# Antibody substitutions at a helix and loop of a UPF0223 protein

An isoleucine at the start of a helix sits at the center of this site on a UPF0223 protein from Bacillota. The binder is an antibody Fv with VH and VL chains. Every effect on binding described here, like every structure, is computed rather than measured.

Target: MYDYPLDPSWSIDEITTVIALYNAVEKAYEGGIARHEFMNAYRAFTAIVDSQAMQKQLDRAFEKASSYSIYKVFKEAQKGVEWIQL

Starting design: VH: DVQLQESGPGLVKPSQSLSLTCTVTGYSITSLNFWNWIRQFPGNELEWMGYILNEEIIQYNPSLKSRISITRDTSKNQFFLQLNPVTTEDTATYYCARNPIEKKDIDYWGQGTLVTVSA VL: DIKMTQSPSLMSASPGEKVTMTCSASSSISNVYWYQQKPRSSPKPWIYLTSNLASGVPARFSGSGSGTSYSLTISSMEAEDAATYYCQQTSSSTPTFGAGTKLEIK

The predicted pose of the binder on its target:
Amino acid sequence: MYDYPLDPSWSIDEITTVIALYNAVEKAYEGGIARHEFMNAYRAFTAIVDSQAMQKQLDRAFEKASSYSIYKVFKEAQKGVEWIQL
Amino acid sequence: DVQLQESGPGLVKPSQSLSLTCTVTGYSITSLNFWNWIRQFPGNELEWMGYILNEEIIQYNPSLKSRISITRDTSKNQFFLQLNPVTTEDTATYYCARNPIEKKDIDYWGQGTLVTVSA
Amino acid sequence: DIKMTQSPSLMSASPGEKVTMTCSASSSISNVYWYQQKPRSSPKPWIYLTSNLASGVPARFSGSGSGTSYSLTISSMEAEDAATYYCQQTSSSTPTFGAGTKLEIK
């Protein structure tokens, strides 16, 4: 079990949105996820964390905790594959 | 089935501390959910008091921030409310409650415990 | 923080009537949540994410809305629907409830 990197200043809606992205990344590594499902979660995440610097900080913190990279899953989604599995 | 149950004293004197326990059965409080305290005043108004997600993510209603503490004991599957000091305006029915991450509604409420603050 | 205003505070309806109550937010929110409460009972989840019925909620209930304006509708009033209904938002860092709409049967 690992801790998700979260910001205490976020609302309930924001925390749940960011966790949904973390769950989508976990699915991509652990059994696969539909591209559209991942991209929906990713877009909602970037609307909350709209700084690329902050997105990179969270990606690194999440990778340190989980060993999974948000960015790598996003790059796979950009290739146009319909099913993302790492 | 998930059950939440409040316990603690029903009568507290002004200027003292209110302490309540929520005992959760049928579900682990270490699972990622918002574990809330909510109170209902005699006029039926509901007020969200705060939640604990884990020891690093705790939020309080700003109106209570100087007086409230929410903690948990994962070994007992319990979480706690402390409100100090109290006044007669804190007389209310106190609920512990869960928000699941996915649905965001408060899907399980405790039975509620009436706390009267009176000299 | 976001204030939730429910209207009306009190209403009555006869069996079979359509009932609509409203909940407005002081600034835009993503969704509203509705709870039903009967005397001497805890609130019960009723509608989540604006329009989804909680488990066990009769199909005569519906929810709708967006932005700052939301509503709960009962297509045909039943005696068991007499209760107080509360709306809630979770879009700001402080979740807030409306003051409630008390619905009575005529």

Numbering is sequential along each chain, without an antibody scheme. Binder residues are marked VH or VL, and all others belong to the target.

At the start, VH Phe34, VH Tyr51 and VL Thr90 surround the central Ile12. VH Ile101 lies farther along the helix, on Thr16 and Ile19. VH Gln59 hydrogen-bonds to the loop preceding the helix, and CDR-L3 to Ser11 and Asp13.

## Round 1: VH L53S, VH Q59P, VL T90S

What happens with VH L53S and Q59P in CDR-H2, plus VL T90S?

Result: The calculation strongly disfavors the set and finds no reliable pose. Proline lacks the amide that VH Gln59 offers the Pro8 and Trp10 backbone, while the serines remove nonpolar surface near Leu6, Ile12 and Ile15. Any of these losses could contribute.

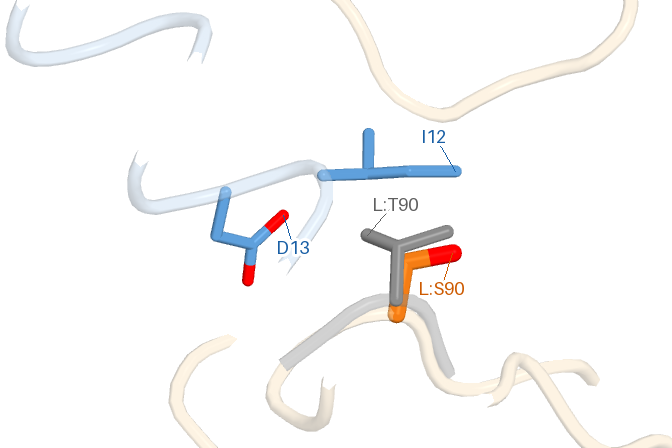
VL T90S is overlaid on the earlier pose near Ile12 and Asp13, with the old side chain gray, the new one orange and target residues blue. These views use one predicted model apiece and draw its polar contacts as dashes; the text counts only contacts that most of the models share.

## Round 2: VH L53F

What does VH L53F do alone?

Result: Predicted binding is about the same, so leucine stays. It only grazes Leu6 and Ile15, whereas phenylalanine rests against Leu6 and Ile19, but the added contact brings no evident gain.

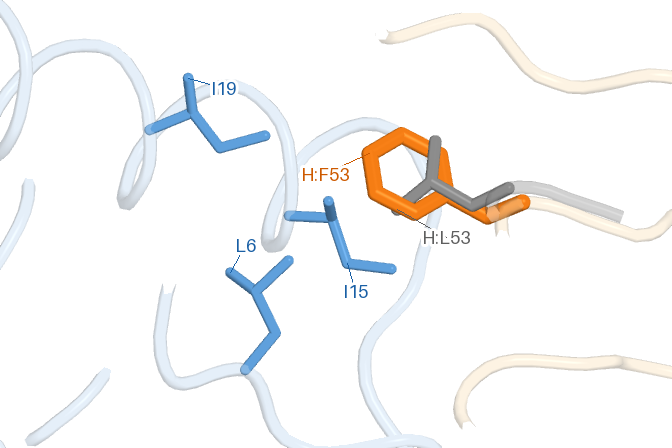
VH L53F is shown with Leu6, Ile15 and Ile19.

## Round 3: VH N99L, VH P100G, VL S91R

How do VH N99L and P100G in CDR-H3 fare alongside VL S91R?

Result: The variant is predicted to bind more tightly and becomes the best design so far. VH Leu99 settles against Ile12, which asparagine scarcely reaches, a plausible gain from matching nonpolar surfaces. VH position 100 makes no lasting contact either way. VL Arg91 keeps the backbone hydrogen bond to Ser11 but loses serine's bonding to Asp13. No substitution can be credited separately.

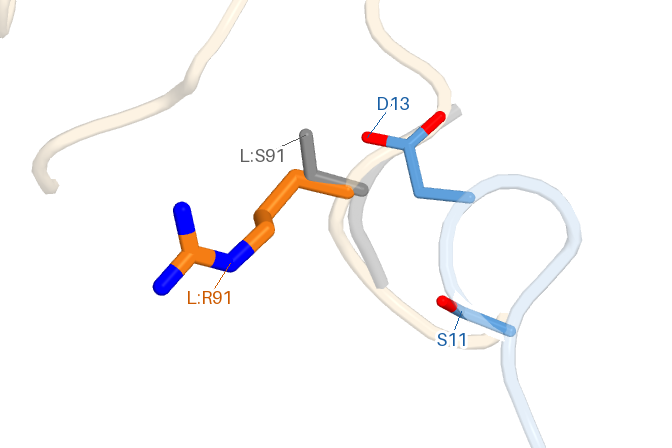
VL S91R appears beside Ser11 and Asp13.

## Round 4: VH Y51H

What follows when VH Y51H puts a smaller ring in CDR-H2?

Result: Histidine is favored by the calculation and carried forward. Both rings lie against Ile12, but VH Gln59 regains a hydrogen bond to the Trp10 backbone that has lapsed since the start. The smaller ring may let CDR-H2 sit more comfortably against the target's loop.

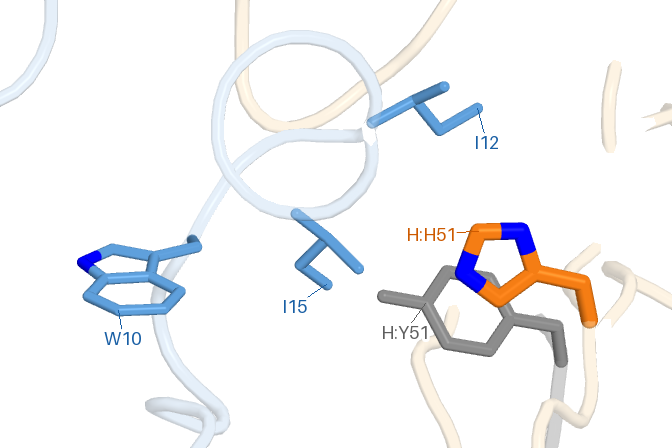
VH Y51H is shown with Trp10, Ile12 and Ile15.

## Round 5: VH L53F, VH E55K, VH K104G

What if VH L53F returns, now with VH E55K and K104G?

Result: Tighter binding is predicted, and all three enter the best design so far. VH Phe53 covers the nonpolar patch of Leu6, Ile15 and Ile19, and VH Ile57 gains Ile15. VH position 55 has no persistent contact before or after. VH Gly104 gives up lysine's contact with Thr16, VH Leu32 leaves Ile19, and VL Pro95 leaves Ile12. Since phenylalanine alone is neutral in round 2, the gain may depend on its companions or on the changed surroundings.

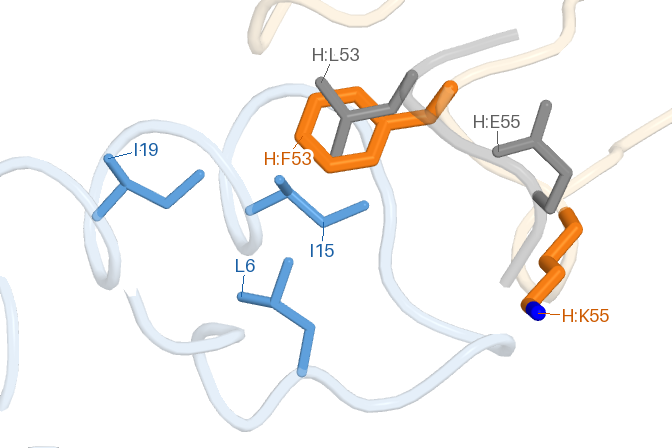
VH L53F and E55K are drawn with Leu6, Ile15 and Ile19.

## Round 6: VH F34E, VH I101N, VL R91K

How does the design respond to VH F34E in CDR-H1, VH I101N and VL R91K?

Result: It is predicted to bind far more weakly, with no dependable pose, and the set is dropped. Polar groups replace VH Phe34 and VH Ile101, probably a poor match for the helix's isoleucines. Also replaced is VL Arg91, which by now leans on Asp13 and Ile48 and bonds through its backbone to Ser11 and Asp13.

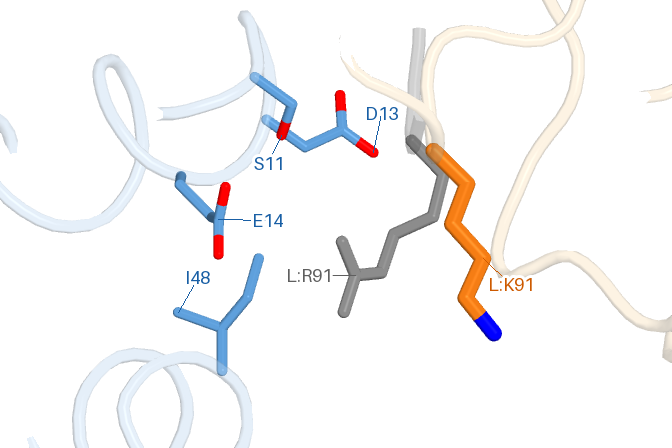
VL R91K is overlaid on the earlier pose with Ser11, Asp13, Glu14 and Ile48.

## Round 7: VH F34V, VL T90K, VL R91Q

What comes of combining VH F34V with VL T90K and R91Q?

Result: The combination is heavily disfavored by the calculation, which cannot place the binder with confidence. Valine offers Ile12 and Ile15 less surface, and glutamine removes a positive charge near Asp13. A long lysine may also fit badly where VL Thr90 both touches Ile12 and hydrogen-bonds to Asp13.

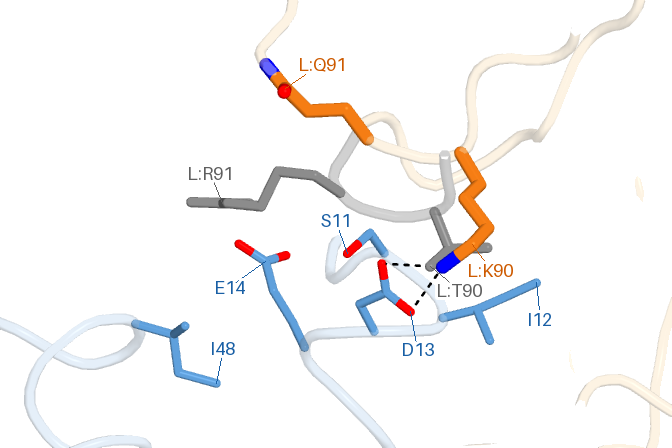
VL T90K and R91Q appear with Ser11, Ile12, Asp13, Glu14 and Ile48.

## Round 8: VL S92N

Does VL S92N in CDR-L3 make a difference?

Result: Weaker binding is predicted, so serine stays. Either residue merely brushes Ser11, and the contacts do not explain the loss.

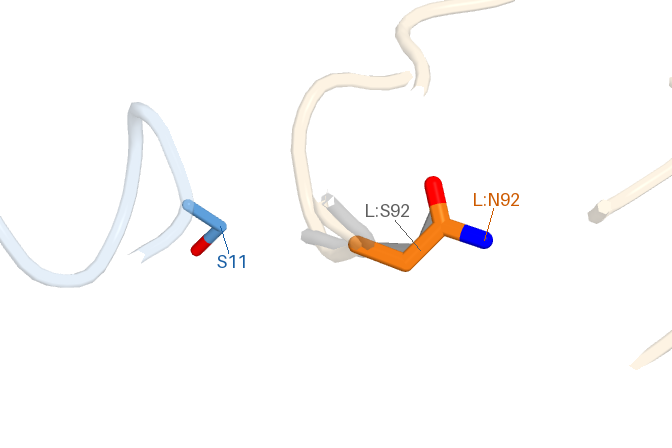
VL S92N is shown beside Ser11.

## Round 9: VH F34M, VL S30P, VL S93G

What is the effect of VH F34M with VL S30P and S93G?

Result: The calculation disfavors them by a wide margin. Methionine still meets Ile12 and Ile15, while VL positions 30 and 93 still only skim Asp13 and Ser11, respectively. Changes elsewhere are mixed: VL Arg91, for example, gains a salt bridge to Asp13 but loses Ile48. The contacts offer no clear cause, though proline and glycine may alter how the VL loops behave.

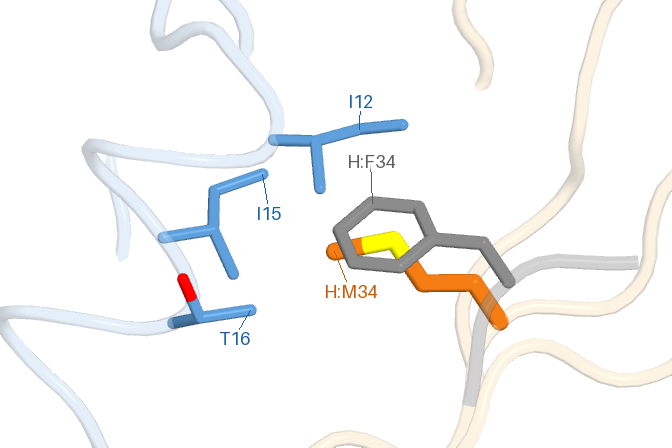
VH F34M is drawn with Ile12, Ile15 and Thr16.

## Round 10: VH F34Y, VH E56F, VL R91H

Where do VH F34Y, VH E56F and VL R91H lead?

Result: The variant is predicted to bind much more weakly, in a different pose. VH Tyr34 has no stable contact, leaving Ile12 and Ile15 behind. VH position 56 moves from the edge of Pro8 onto Asp13, Glu14 and Ile48, while VL His91 bonds to His36 and Glu82, outside the original site. The new contacts apparently do not make up for the old arrangement.

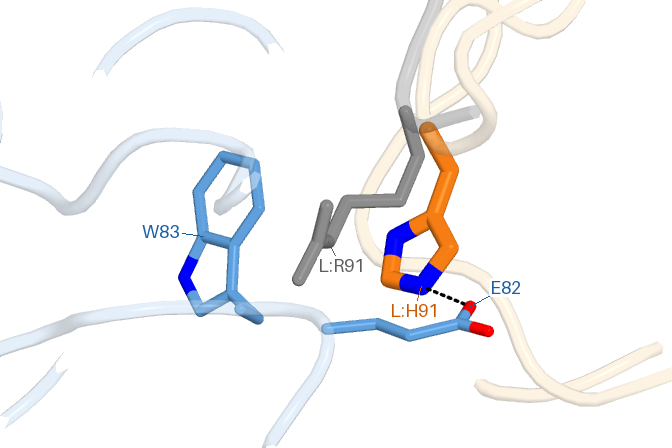
VL R91H is shown near Glu82 and Trp83, with the old binder overlaid on the new pose.

## Round 11: VH L99Y, VH I101F, VL S92R

How do the aromatic substitutions VH L99Y and I101F fare with VL S92R?

Result: Predicted binding is far weaker. The partners are unchanged: Ile12 for VH Tyr99, Thr16 and Ile19 for VH Phe101, and faintly Ser11 for VL Arg92. The rings might crowd the helix, but the contacts do not establish a cause.

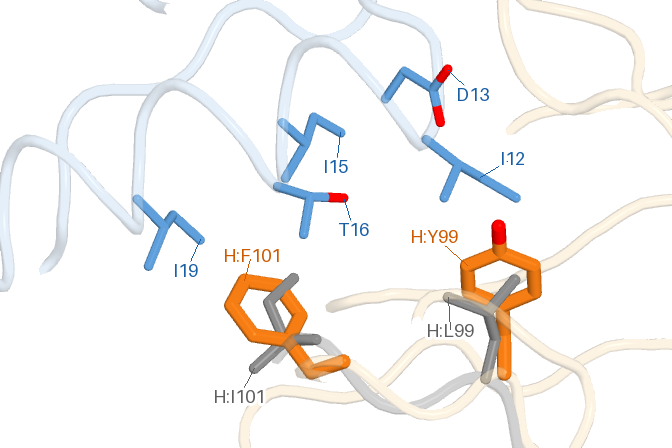
VH I101F and L99Y appear with Ile12, Asp13, Ile15, Thr16 and Ile19.

## Round 12: VH I57V, VH L99N, VL S93T

What about VH I57V and VL S93T together with the reversion VH L99N?

Result: This set is strongly disfavored by the calculation. The shorter VH Val57 keeps Pro8 but loses Leu6 and Ile15, VH Asn99 hardly reaches Ile12, and VH Ile101 slips off Thr16. VL Thr93 sits closer against Ser11, but thinner nonpolar packing probably outweighs that.

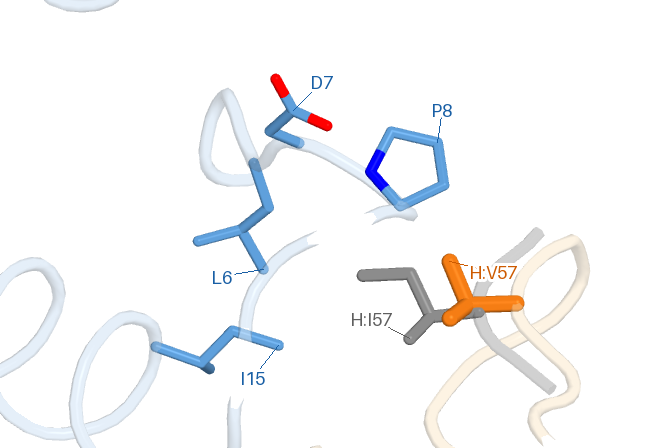
VH I57V is shown with Leu6, Asp7, Pro8 and Ile15.

## Round 13: VH Q59W

What does VH Q59W do by itself?

Result: The design is predicted to bind more weakly, so glutamine remains. Its hydrogen bonds to the Pro8 and Trp10 backbone give way to glancing contact with Pro8 and Ser9. This stretch of backbone seems better served by a slim amide than by a bulky ring.

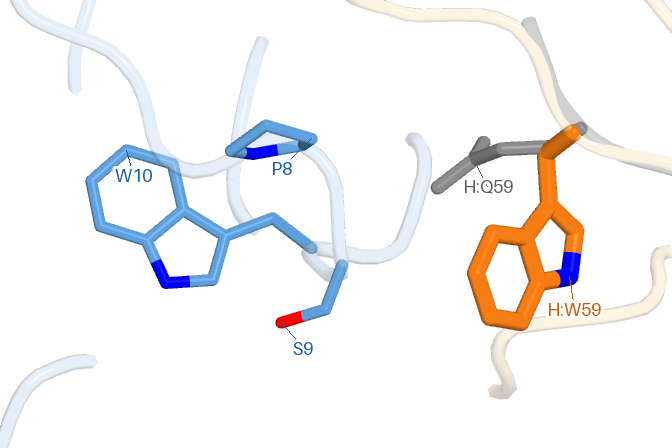
VH Q59W is drawn beside Pro8, Ser9 and Trp10.

## Round 14: VH F34V, VH Q59Y, VL S93H

How do VH F34V, VH Q59Y and VL S93H work together?

Result: The calculation sharply disfavors them, and the pose shifts. VH Tyr59 bonds to the Pro8 backbone but not to Trp10. VH Val34 loses Ile15, and VH Ile57 loses Leu6 and Ile15. VL His93 gains a hydrogen bond to the Ser9 backbone and VH Lys55 a salt bridge to Asp3, apparently too little to compensate.

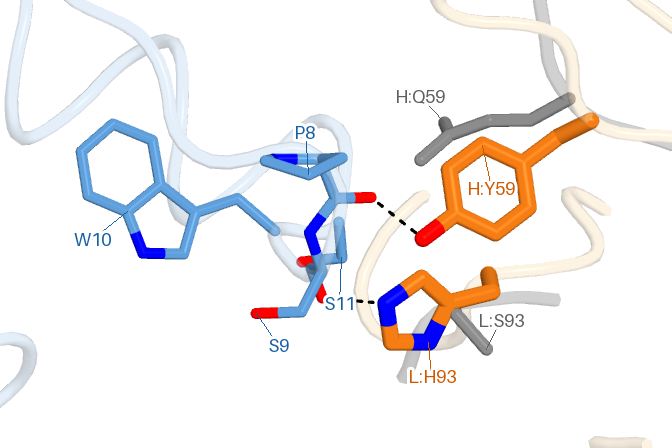
VH Q59Y and VL S93H appear with Pro8, Ser9, Trp10 and Ser11.

## Round 15: VH F34L, VH E56D, VH I57F

What happens with VH F34L, E56D and I57F?

Result: Binding is predicted to weaken, and the set is not kept. In a shifted pose, VH Phe57 adds Asp7, but VH Leu34 trades Ile12 for Ile19. VH His51 also loses Ile12, and VH Gln59 its bond to Trp10. VH Asp56 ends up near the like-charged Asp3, so repulsion and poorer coverage of Ile12 may both contribute.

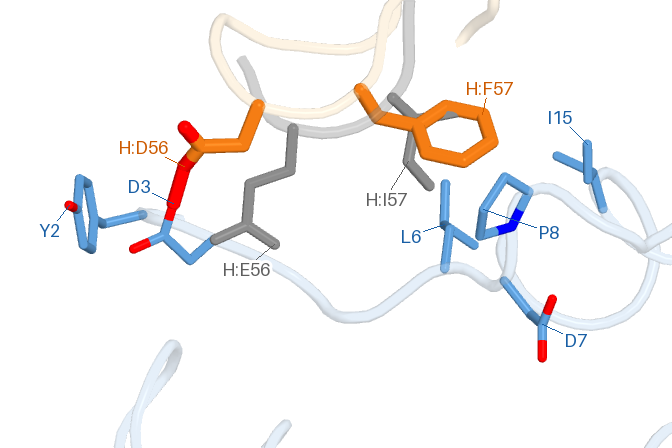
VH I57F and E56D are shown with Asp3, Leu6, Asp7, Pro8 and Ile15, the old binder overlaid on the new pose.

## The resulting design

The best design overall comes from round 5 and is predicted to bind far more tightly than the start, with a confidently modelled interface. It carries VH Y51H, L53F, E55K, N99L, P100G and K104G, plus VL S91R.

Final design: VH: DVQLQESGPGLVKPSQSLSLTCTVTGYSITSLNFWNWIRQFPGNELEWMGHIFNKEIIQYNPSLKSRISITRDTSKNQFFLQLNPVTTEDTATYYCARLGIEKGDIDYWGQGTLVTVSA VL: DIKMTQSPSLMSASPGEKVTMTCSASSSISNVYWYQQKPRSSPKPWIYLTSNLASGVPARFSGSGSGTSYSLTISSMEAEDAATYYCQQTRSSTPTFGAGTKLEIK

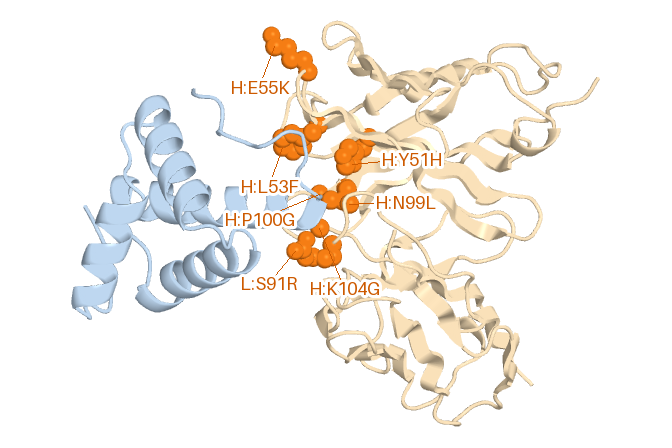
The final complex shows the target in pale blue and the binder in pale orange, with side chains that differ from the start as orange spheres.

## What does this target want from a binder?

The predictions favor close nonpolar coverage of the helix. VH Phe34, VH Leu99 and VL Thr90 enclose Ile12 together with VH His51, the only substitution favored on its own. VH Phe53, VH Ile57 and VH Ile101 extend that coverage across Leu6, Ile15 and Ile19.

They also favor polar partners along the loop and the start of the helix. Glutamine at VH 59 serves the Pro8 and Trp10 backbone, while VL Thr90 and the backbone of VL Arg91 hold Asp13, the latter also reaching Ser11.

The predictions argue directly against tryptophan at VH 59 and asparagine at VL 92. Every set that replaces VH Phe34 is also disfavored, as are sets that shorten VH Ile57 or put polar or aromatic residues at VH 99 or 101, although none of those substitutions is tested alone.